Fitting a nanobody to a Streptomyces DUF5753 protein

The surface covered by this nanobody, on a DUF5753 domain-containing protein from Streptomyces, comprised a helical patch, a short loop and a beta strand. All structures and binding effects described here were computed from models of the interface, and none was measured.

Target sequence: MELEAQARLIEEYAGQIVPGLVQTEDYARALFEKFDPKATLNEIEELVTARMSRQALLSADPPPDVSLILDEAVLQRSFGGPAVMRAQLARLVDLTLTPTTVVQVLPFEHGGTCFGRGNADVDDPRKGRSSGL

Starting nanobody: QVQLQESGGGLVQAGGSLRLTCALSERIDSLLAVGWFRQPPGKEREFVASLFVIVDITHYTDSVKGRFTISRDNAENTLYLQMNSLKTEDTAVYYCAAISLGSPLRRGDYSYWGQGTQVTVSS

The predicted pose of the binder on its target:
């Protein structure tokens, strides 16, 4: 935990879902509910709390530089309904206005199979922060 | 290469309204974001409003919330800034800006900029 708080540069790629480091609470909850449908409400809230506590890295002194590379699909996959998704996207927009964050959106591949579809790590909610959930 | 041209600036009394127009050489719906920035006299250029095209999300600096509205017309390939309840501190050169999908977006570092249009608000 403290080692991550000392990081100077955080780089994340996401092909399917918003990276866990920048998820809103409601977006994270919707993901855990979708990908772990047998979990109890208490188990879901524990996962959400753990996800939010990891985001303390963004408030470090000095704050880390953050580079997010997102496939276009990340912006278009809706989780938690329209209001939850819009709040999540608004947080990403807010981050683009900070001096320490860079966001890059990779457009869909035209005329062919999307390379991001085969990345199982971004679909697994139990993986670490670099894998999304 | 995106070319942008602002128009609609001018002299207006405090409390009045103006609508700025930005004509773009490329379709707005092919961009990541479009926005408005301003440079007040003797100050650095500052963010005013943005529209993230893919997600249709707008964002405004606090001092213009409720008074300014960013919008677009895809058929005319045009970005607008409706400015109501203008104040003398809104006096600035206003710039429209754009960034292509696929480009890294850093704070206020859009890829393409217009020449600017002067807005002067008199008391």
């Amino acid at each position: 935990m403290e080692l991550e708080a000392q990081a100077r540069l955080i780089e994340e790629y996401a092909g399917q879902i918003v990276p866990g480091l920048v998820q809103t609470e409601d977006y994270a909850r919707a993901l855990f509910e979708k990908f772990d449908p047998k979990a109890t409400l208490n188990e879901i809230e524990e996962l959400v709390t753990a996800r939010m506590s990891r985001q303390a890295l963004l408030s470090a002194d000095p704050p880390p530089d953050v580079s997010l590379i997102l496939d276009e699909a990340v912006l278009q996959r809706s989780f938690g309904g329209p209001a939850v998704m819009r709040a999540q996207l608004a947080r990403l927009v807010d981050l683009t206005l900070t001096p320490t964050t860079v966001v890059q959106v990779l457009p869909f591949e035209h005329g062919g199979t999307c390379f991001g579809r085969g990345n199982a790590d971004v679909d697994d909610p139990r993986k670490g922060r670099s894998s999304g959930l | 290469q995106v070319q942008l041209q602002e128009s609609g600036g001018g002299l207006v009394q405090a409390g009045g309204s103006l609508r700025l127009t930005c004509a773009l050489s490329e379709r707005i719906d092919s961009l990541l974001a479009v926005g408005w920035f301003r440079q007040p006299p003797g100050k650095e250029r500052e963010f005013v409003a943005s529209l993230f095209v893919i997600v249709d999300i707008t964002h405004y600096t606090d001092s213009v919330k409720g008074r300014f509205t960013i919008s677009r017309d895809n058929a005319e390939n045009t970005l607008y800034l409706q400015m109501n309840s203008l104040k003398t501190e809104d006096t600035a050169v206003y710039y429209c800006a754009a960034i292509s999908l696929g480009s890294p977006l850093r704070r206020g570092d859009y890829s393409y900029w217009g020449q600017g249009t002067q807005v002067t608000v008199s008391s």

Residues were numbered sequentially along each chain, without an antibody scheme. Initially, the nanobody's CDR2 loop lay against target Leu75, Leu89 and Val93 in the helices, while CDR3 formed backbone hydrogen bonds with target Val103 and Val105 in the strand. Each step altered the template, meaning the best design so far, and was compared with it.

Step 1, L32F+V55Y, was predicted to disfavour binding. In CDR1, Phe32 touched target Val105 just as leucine had. Binder Tyr55 gave up target Leu75 for Met85 and Arg86, and its neighbour Ile54 lost target Glu72, suggesting that the bulky ring displaced part of CDR2.

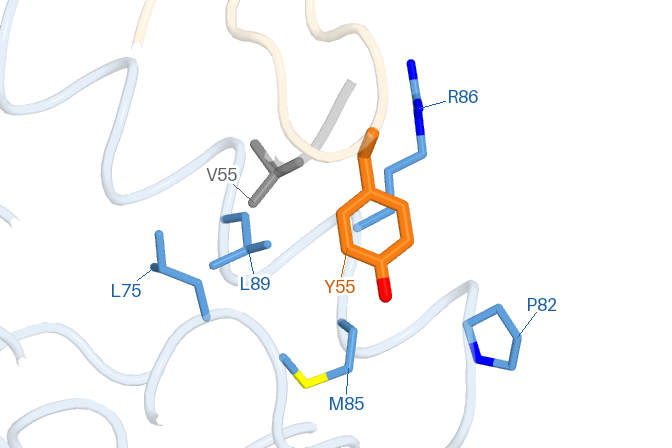
V55Y beside target Leu75, Met85, Arg86 and Leu89, with the old side chain gray, the new one orange and target residues blue. Each close-up shows one of several predicted models, with close polar atoms joined by dashes; the text goes by what most predictions agree on, which may be fewer bonds.

Step 2, F52L+D56S, gave a seemingly weaker binder in the model. Binder Leu52 met target Leu75 and Leu89, whereas phenylalanine had covered Val93 and Thr96. Binder Ser56 lost the backbone hydrogen bond to target Arg86. Either loss could have mattered.

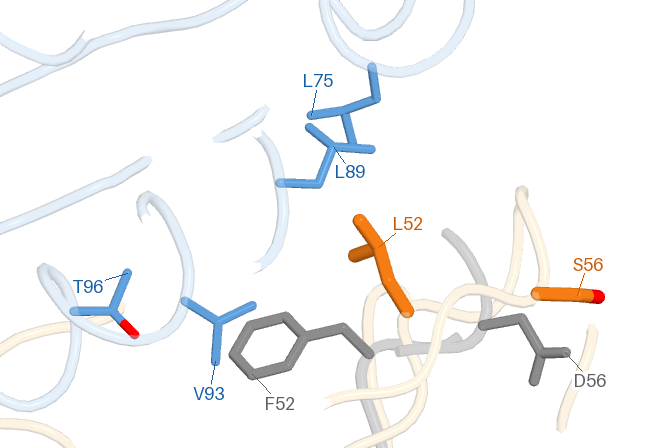
F52L+D56S with target Leu75, Leu89, Val93 and Thr96.

Step 3, I57L+L105Q, was expected to bind far more loosely than the template. Binder Ile57 had rested on target Arg86 and Leu89, and binder Leu105 on target Thr96. The variant could not be placed reliably, so no new contacts were available to explain the result.

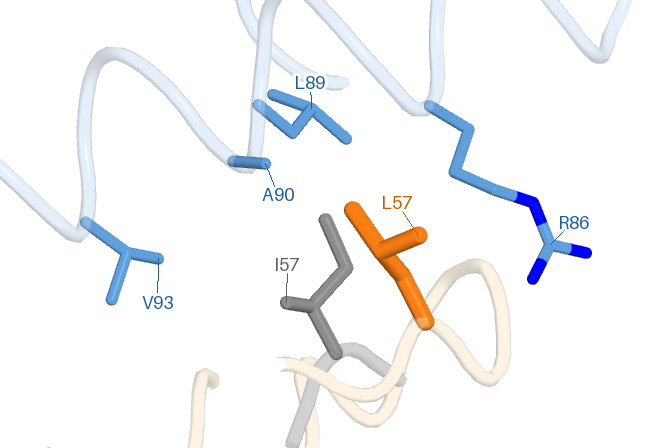
I57L with target Arg86, Leu89, Ala90 and Val93.

In step 4, V55Y+I57V+L105I was harmful to predicted binding. Binder Val57 added target Ala90, and binder Ile105 preserved leucine's contacts. Tyrosine at binder position 55 again left target Leu75 while its neighbour lost target Glu72, strengthening the suspicion that it fitted poorly.

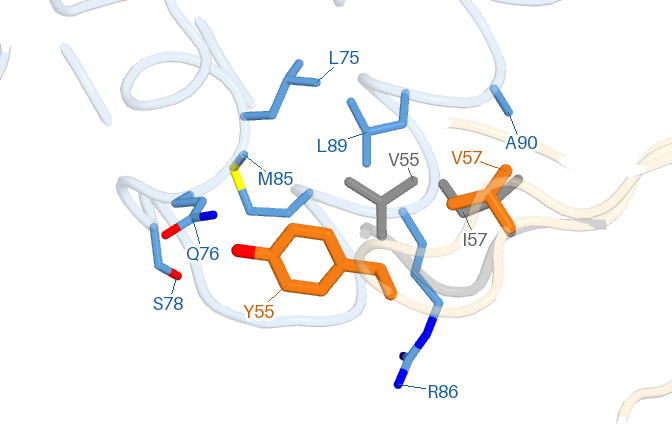
V55Y+I57V near target Leu75, Met85, Arg86, Leu89 and Ala90, with the old binder laid onto the new pose.

After step 5, L32F+I54K+L105I, computed binding improved, and this variant became the template. Where binder Ile54 had merely touched target Glu72, the positively charged lysine formed a salt bridge. Binder Phe32 added target Thr96, and binder Ile105 kept its predecessor's contacts. Nearby, binder Arg107 and Gly108 gained backbone hydrogen bonds to target Thr98 and Thr96, respectively. Charge pairing and a better seated CDR3 may both have contributed.

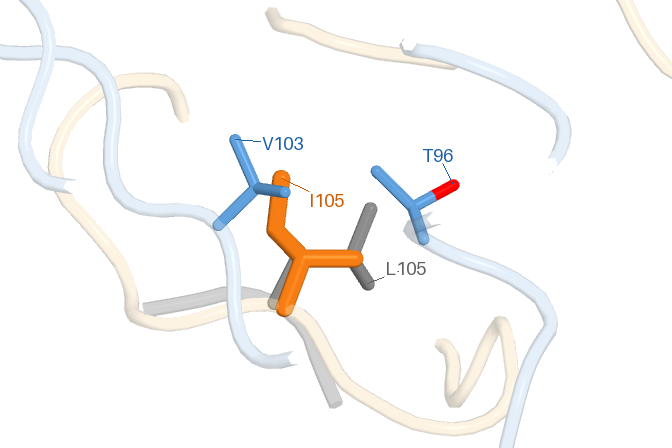
L105I with target Thr96 and Val103.

The model suggested that step 6, A33L+F52L, enhanced recognition, and both changes were kept. Binder Leu33 only grazed target Val93 and Thr96, where alanine had made no lasting contact. Binder Leu52 retained target Val93 and added Leu89, while framework Phe47 gained target Leu97. Since F52L had also appeared in the unfavourable step 2, its value may have depended on its neighbours, with the larger Leu33 perhaps filling space the ring vacated.

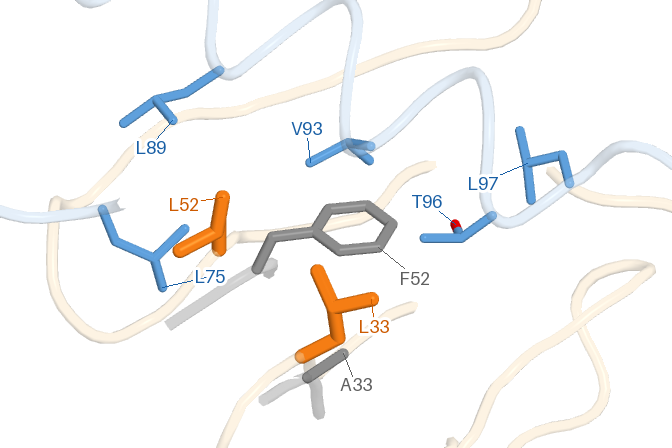
A33L+F52L with target Leu75, Leu89, Val93, Thr96 and Leu97.

Step 7, K54T+L101I, left the predicted interaction essentially unaffected, and the template stayed. Binder Thr54 lost the salt bridge and only brushed the helical patch, while binder Ile101 kept target Val105 and Pro107 and added Glu72. Either the bridge was worth little or the new packing offset its loss.

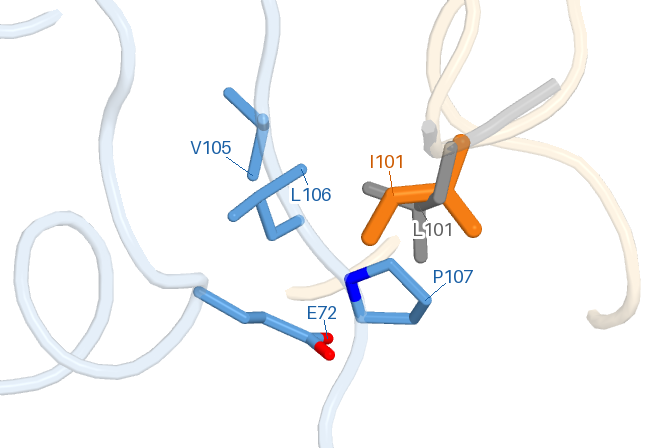
L101I with target Glu72, Val105, Leu106 and Pro107.

Step 8, F32L+I105S, was modelled as a much weaker binder. Binder Leu32 still touched target Val105. Binder Ser105 kept the backbone pairing with target Val103 but traded packing against it for another hydrogen bond, and binder Arg106 lost its bond to target Pro99. A small hydroxyl probably substituted poorly for a branched hydrocarbon, although removing the CDR1 ring may also have cost something.

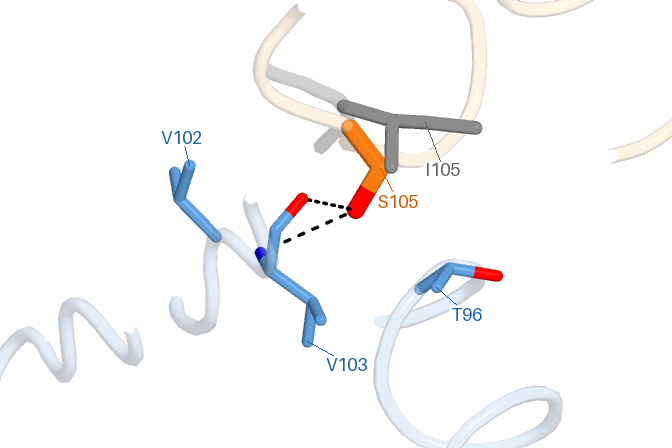
I105S with target Thr96, Val102 and Val103.

Step 9, L52I+I57Y+G102N, was predicted to be looser than the template. Binder Ile52 kept leucine's partners, binder Tyr57 added hydrogen bonds to the backbone of target Arg86 and Ala90, and binder Asn102 added one to target Gln104 and touched Pro107. Binder His59 lost its packing against target Asp94, but with so much gained, the contacts did not readily explain the decline.

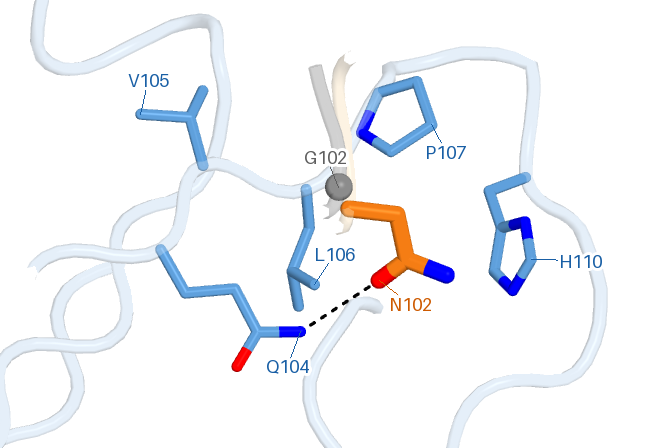
G102N with target Gln104, Val105, Pro107 and His110.

In step 10, P104R+I105L+G108S was very harmful to computed binding, and no dependable complex emerged. Binder Pro104 had lain against target Gln104, and binder Gly108 had bonded to target Thr96. Leucine had been accommodated at binder position 105 originally, so suspicion fell more on replacing proline and glycine, which often set a loop's shape.

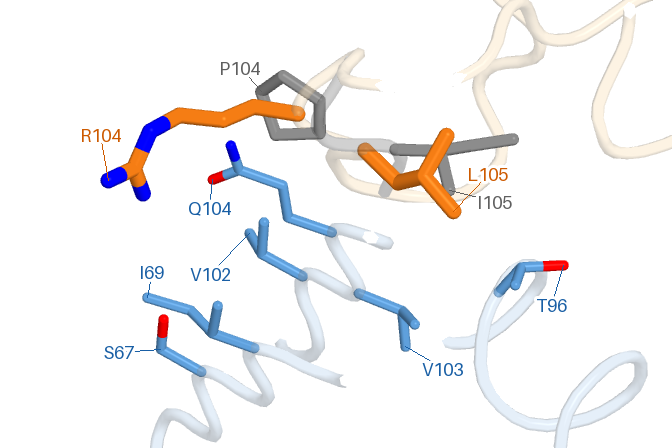
P104R+I105L with target Thr96, Val102, Val103 and Gln104.

After step 11, F32M+L52Q+V55I, predicted binding fell sharply, and the nanobody's placement was uncertain. The replaced residues had all touched hydrophobic target side chains. Putting a polar amide where binder Leu52 had met target Leu89 and Val93 was one plausible cause.

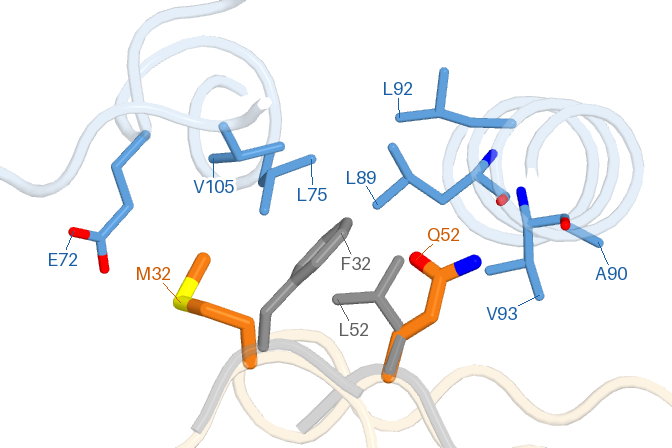
F32M+L52Q near target Leu75, Leu89, Val93 and Val105, with the variant laid onto the earlier design's pose.

The model suggested that step 12, L52A+G102Y, severely hindered recognition, and it offered no trustworthy arrangement. Alanine was perhaps too short to cover target Leu89 and Val93, while tyrosine may have crowded the place where binder Gly102 had bonded to target Gln104 and Val105.

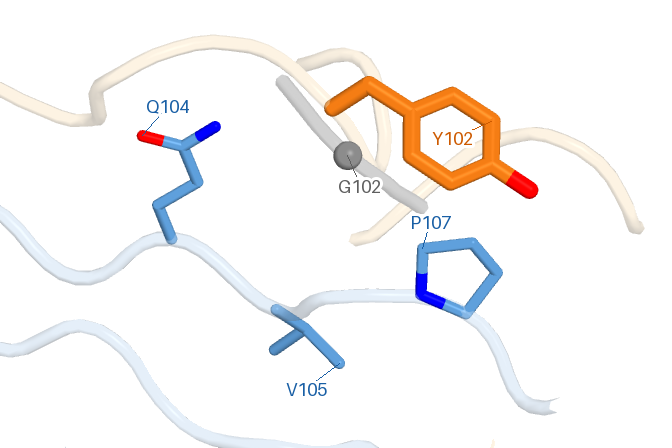
G102Y with target Gln104, Val105 and Pro107.

Step 13, L52N+K54R+G102E, was predicted to disfavour binding strongly, again leaving the complex unresolved. Arginine preserved the charge that had faced target Glu72. The likelier causes were a polar residue opposite target Leu89 and another side chain replacing glycine against the strand.

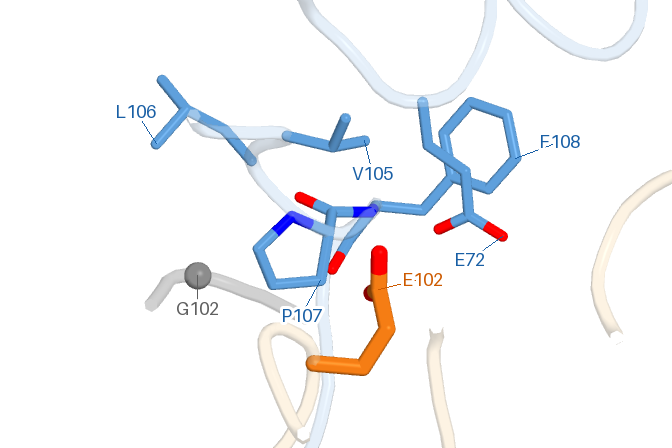
G102E near target Glu72, Val105, Pro107 and Phe108, with the variant laid onto the earlier design's pose.

Step 14, P104R+I105V+R106K, appeared to be a weaker binder when modelled. Binder Arg104 added target Val102, and binder Val105 retained isoleucine's partners. Binder Lys106, however, touched only target Val102, losing Thr101 and both the packing and hydrogen bond at Pro99. A poorer hold on the target loop was a reasonable explanation.

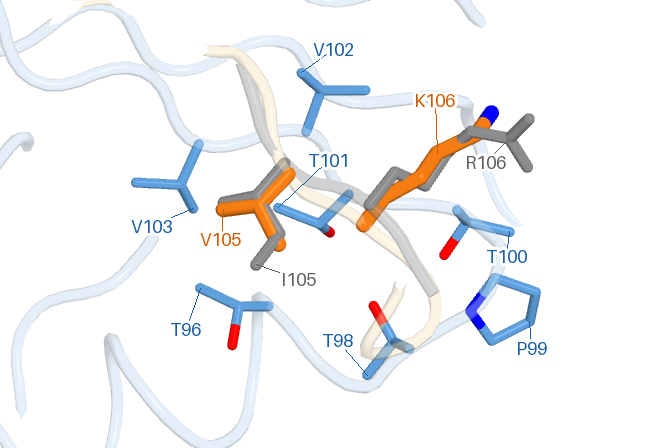
I105V+R106K with target Thr96, Pro99, Thr101, Val102 and Val103.

Step 15, R106S+R107N, was expected to bind more tightly than the template and replaced it. Binder Arg106 had hydrogen-bonded only to the backbone of target Pro99, whereas serine bonded to that of Thr98, Pro99 and Thr101. Binder Asn107 preserved arginine's backbone bonds to target Thr96 and Thr98. The small hydroxyl seemed to suit this loop, although the two changes were never separated.

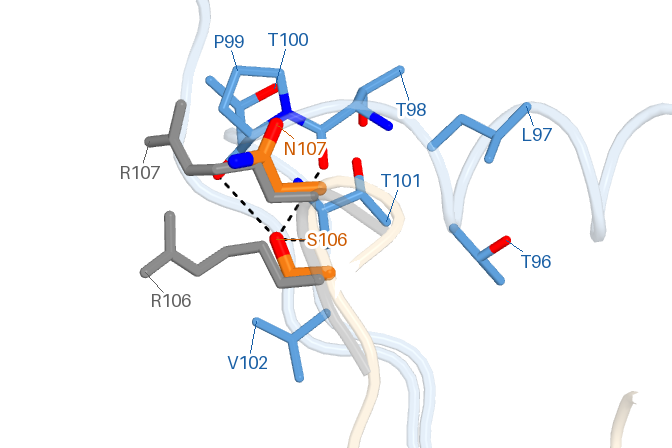
R106S+R107N with target Thr96, Thr98, Pro99, Thr101 and Val102.

The best design thus carried L32F+A33L+F52L+I54K+L105I+R106S+R107N. It was predicted to bind far better than the starting nanobody, through a confidently modelled interface.

Final nanobody: QVQLQESGGGLVQAGGSLRLTCALSERIDSLFLVGWFRQPPGKEREFVASLLVKVDITHYTDSVKGRFTISRDNAENTLYLQMNSLKTEDTAVYYCAAISLGSPISNGDYSYWGQGTQVTVSS

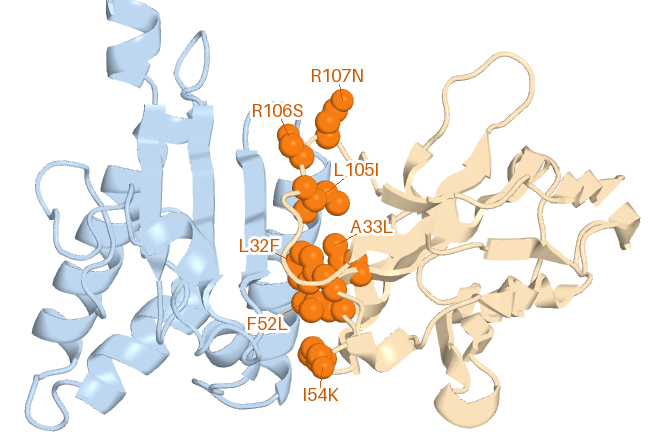
The whole final complex, with the target pale blue, the binder pale orange and side chains that differ from the start as orange spheres.

Against the target's helices, the predictions favoured moderately sized hydrophobic residues: binder Leu52 together with Leu33, plus Val55 and Ile57. Framework Phe37 and Phe47 covered target Leu97, and binder His59 bonded to target Asp94. Binder Lys54 suited target Glu72, though the final model lacked their salt bridge. Along the target's strand and loop, the predictions favoured packing by binder Phe32 and Leu101 and backbone pairing by CDR3, with Gly102, Pro104 and Gly108 retained, a branched hydrophobic residue at 105, and Ser106 beside Asn107.

The choices to avoid, all inferred from combined changes, were tyrosine at binder position 55, polar or very small residues at 52, polar residues at 105, arginine at 104 and replacements for Gly102.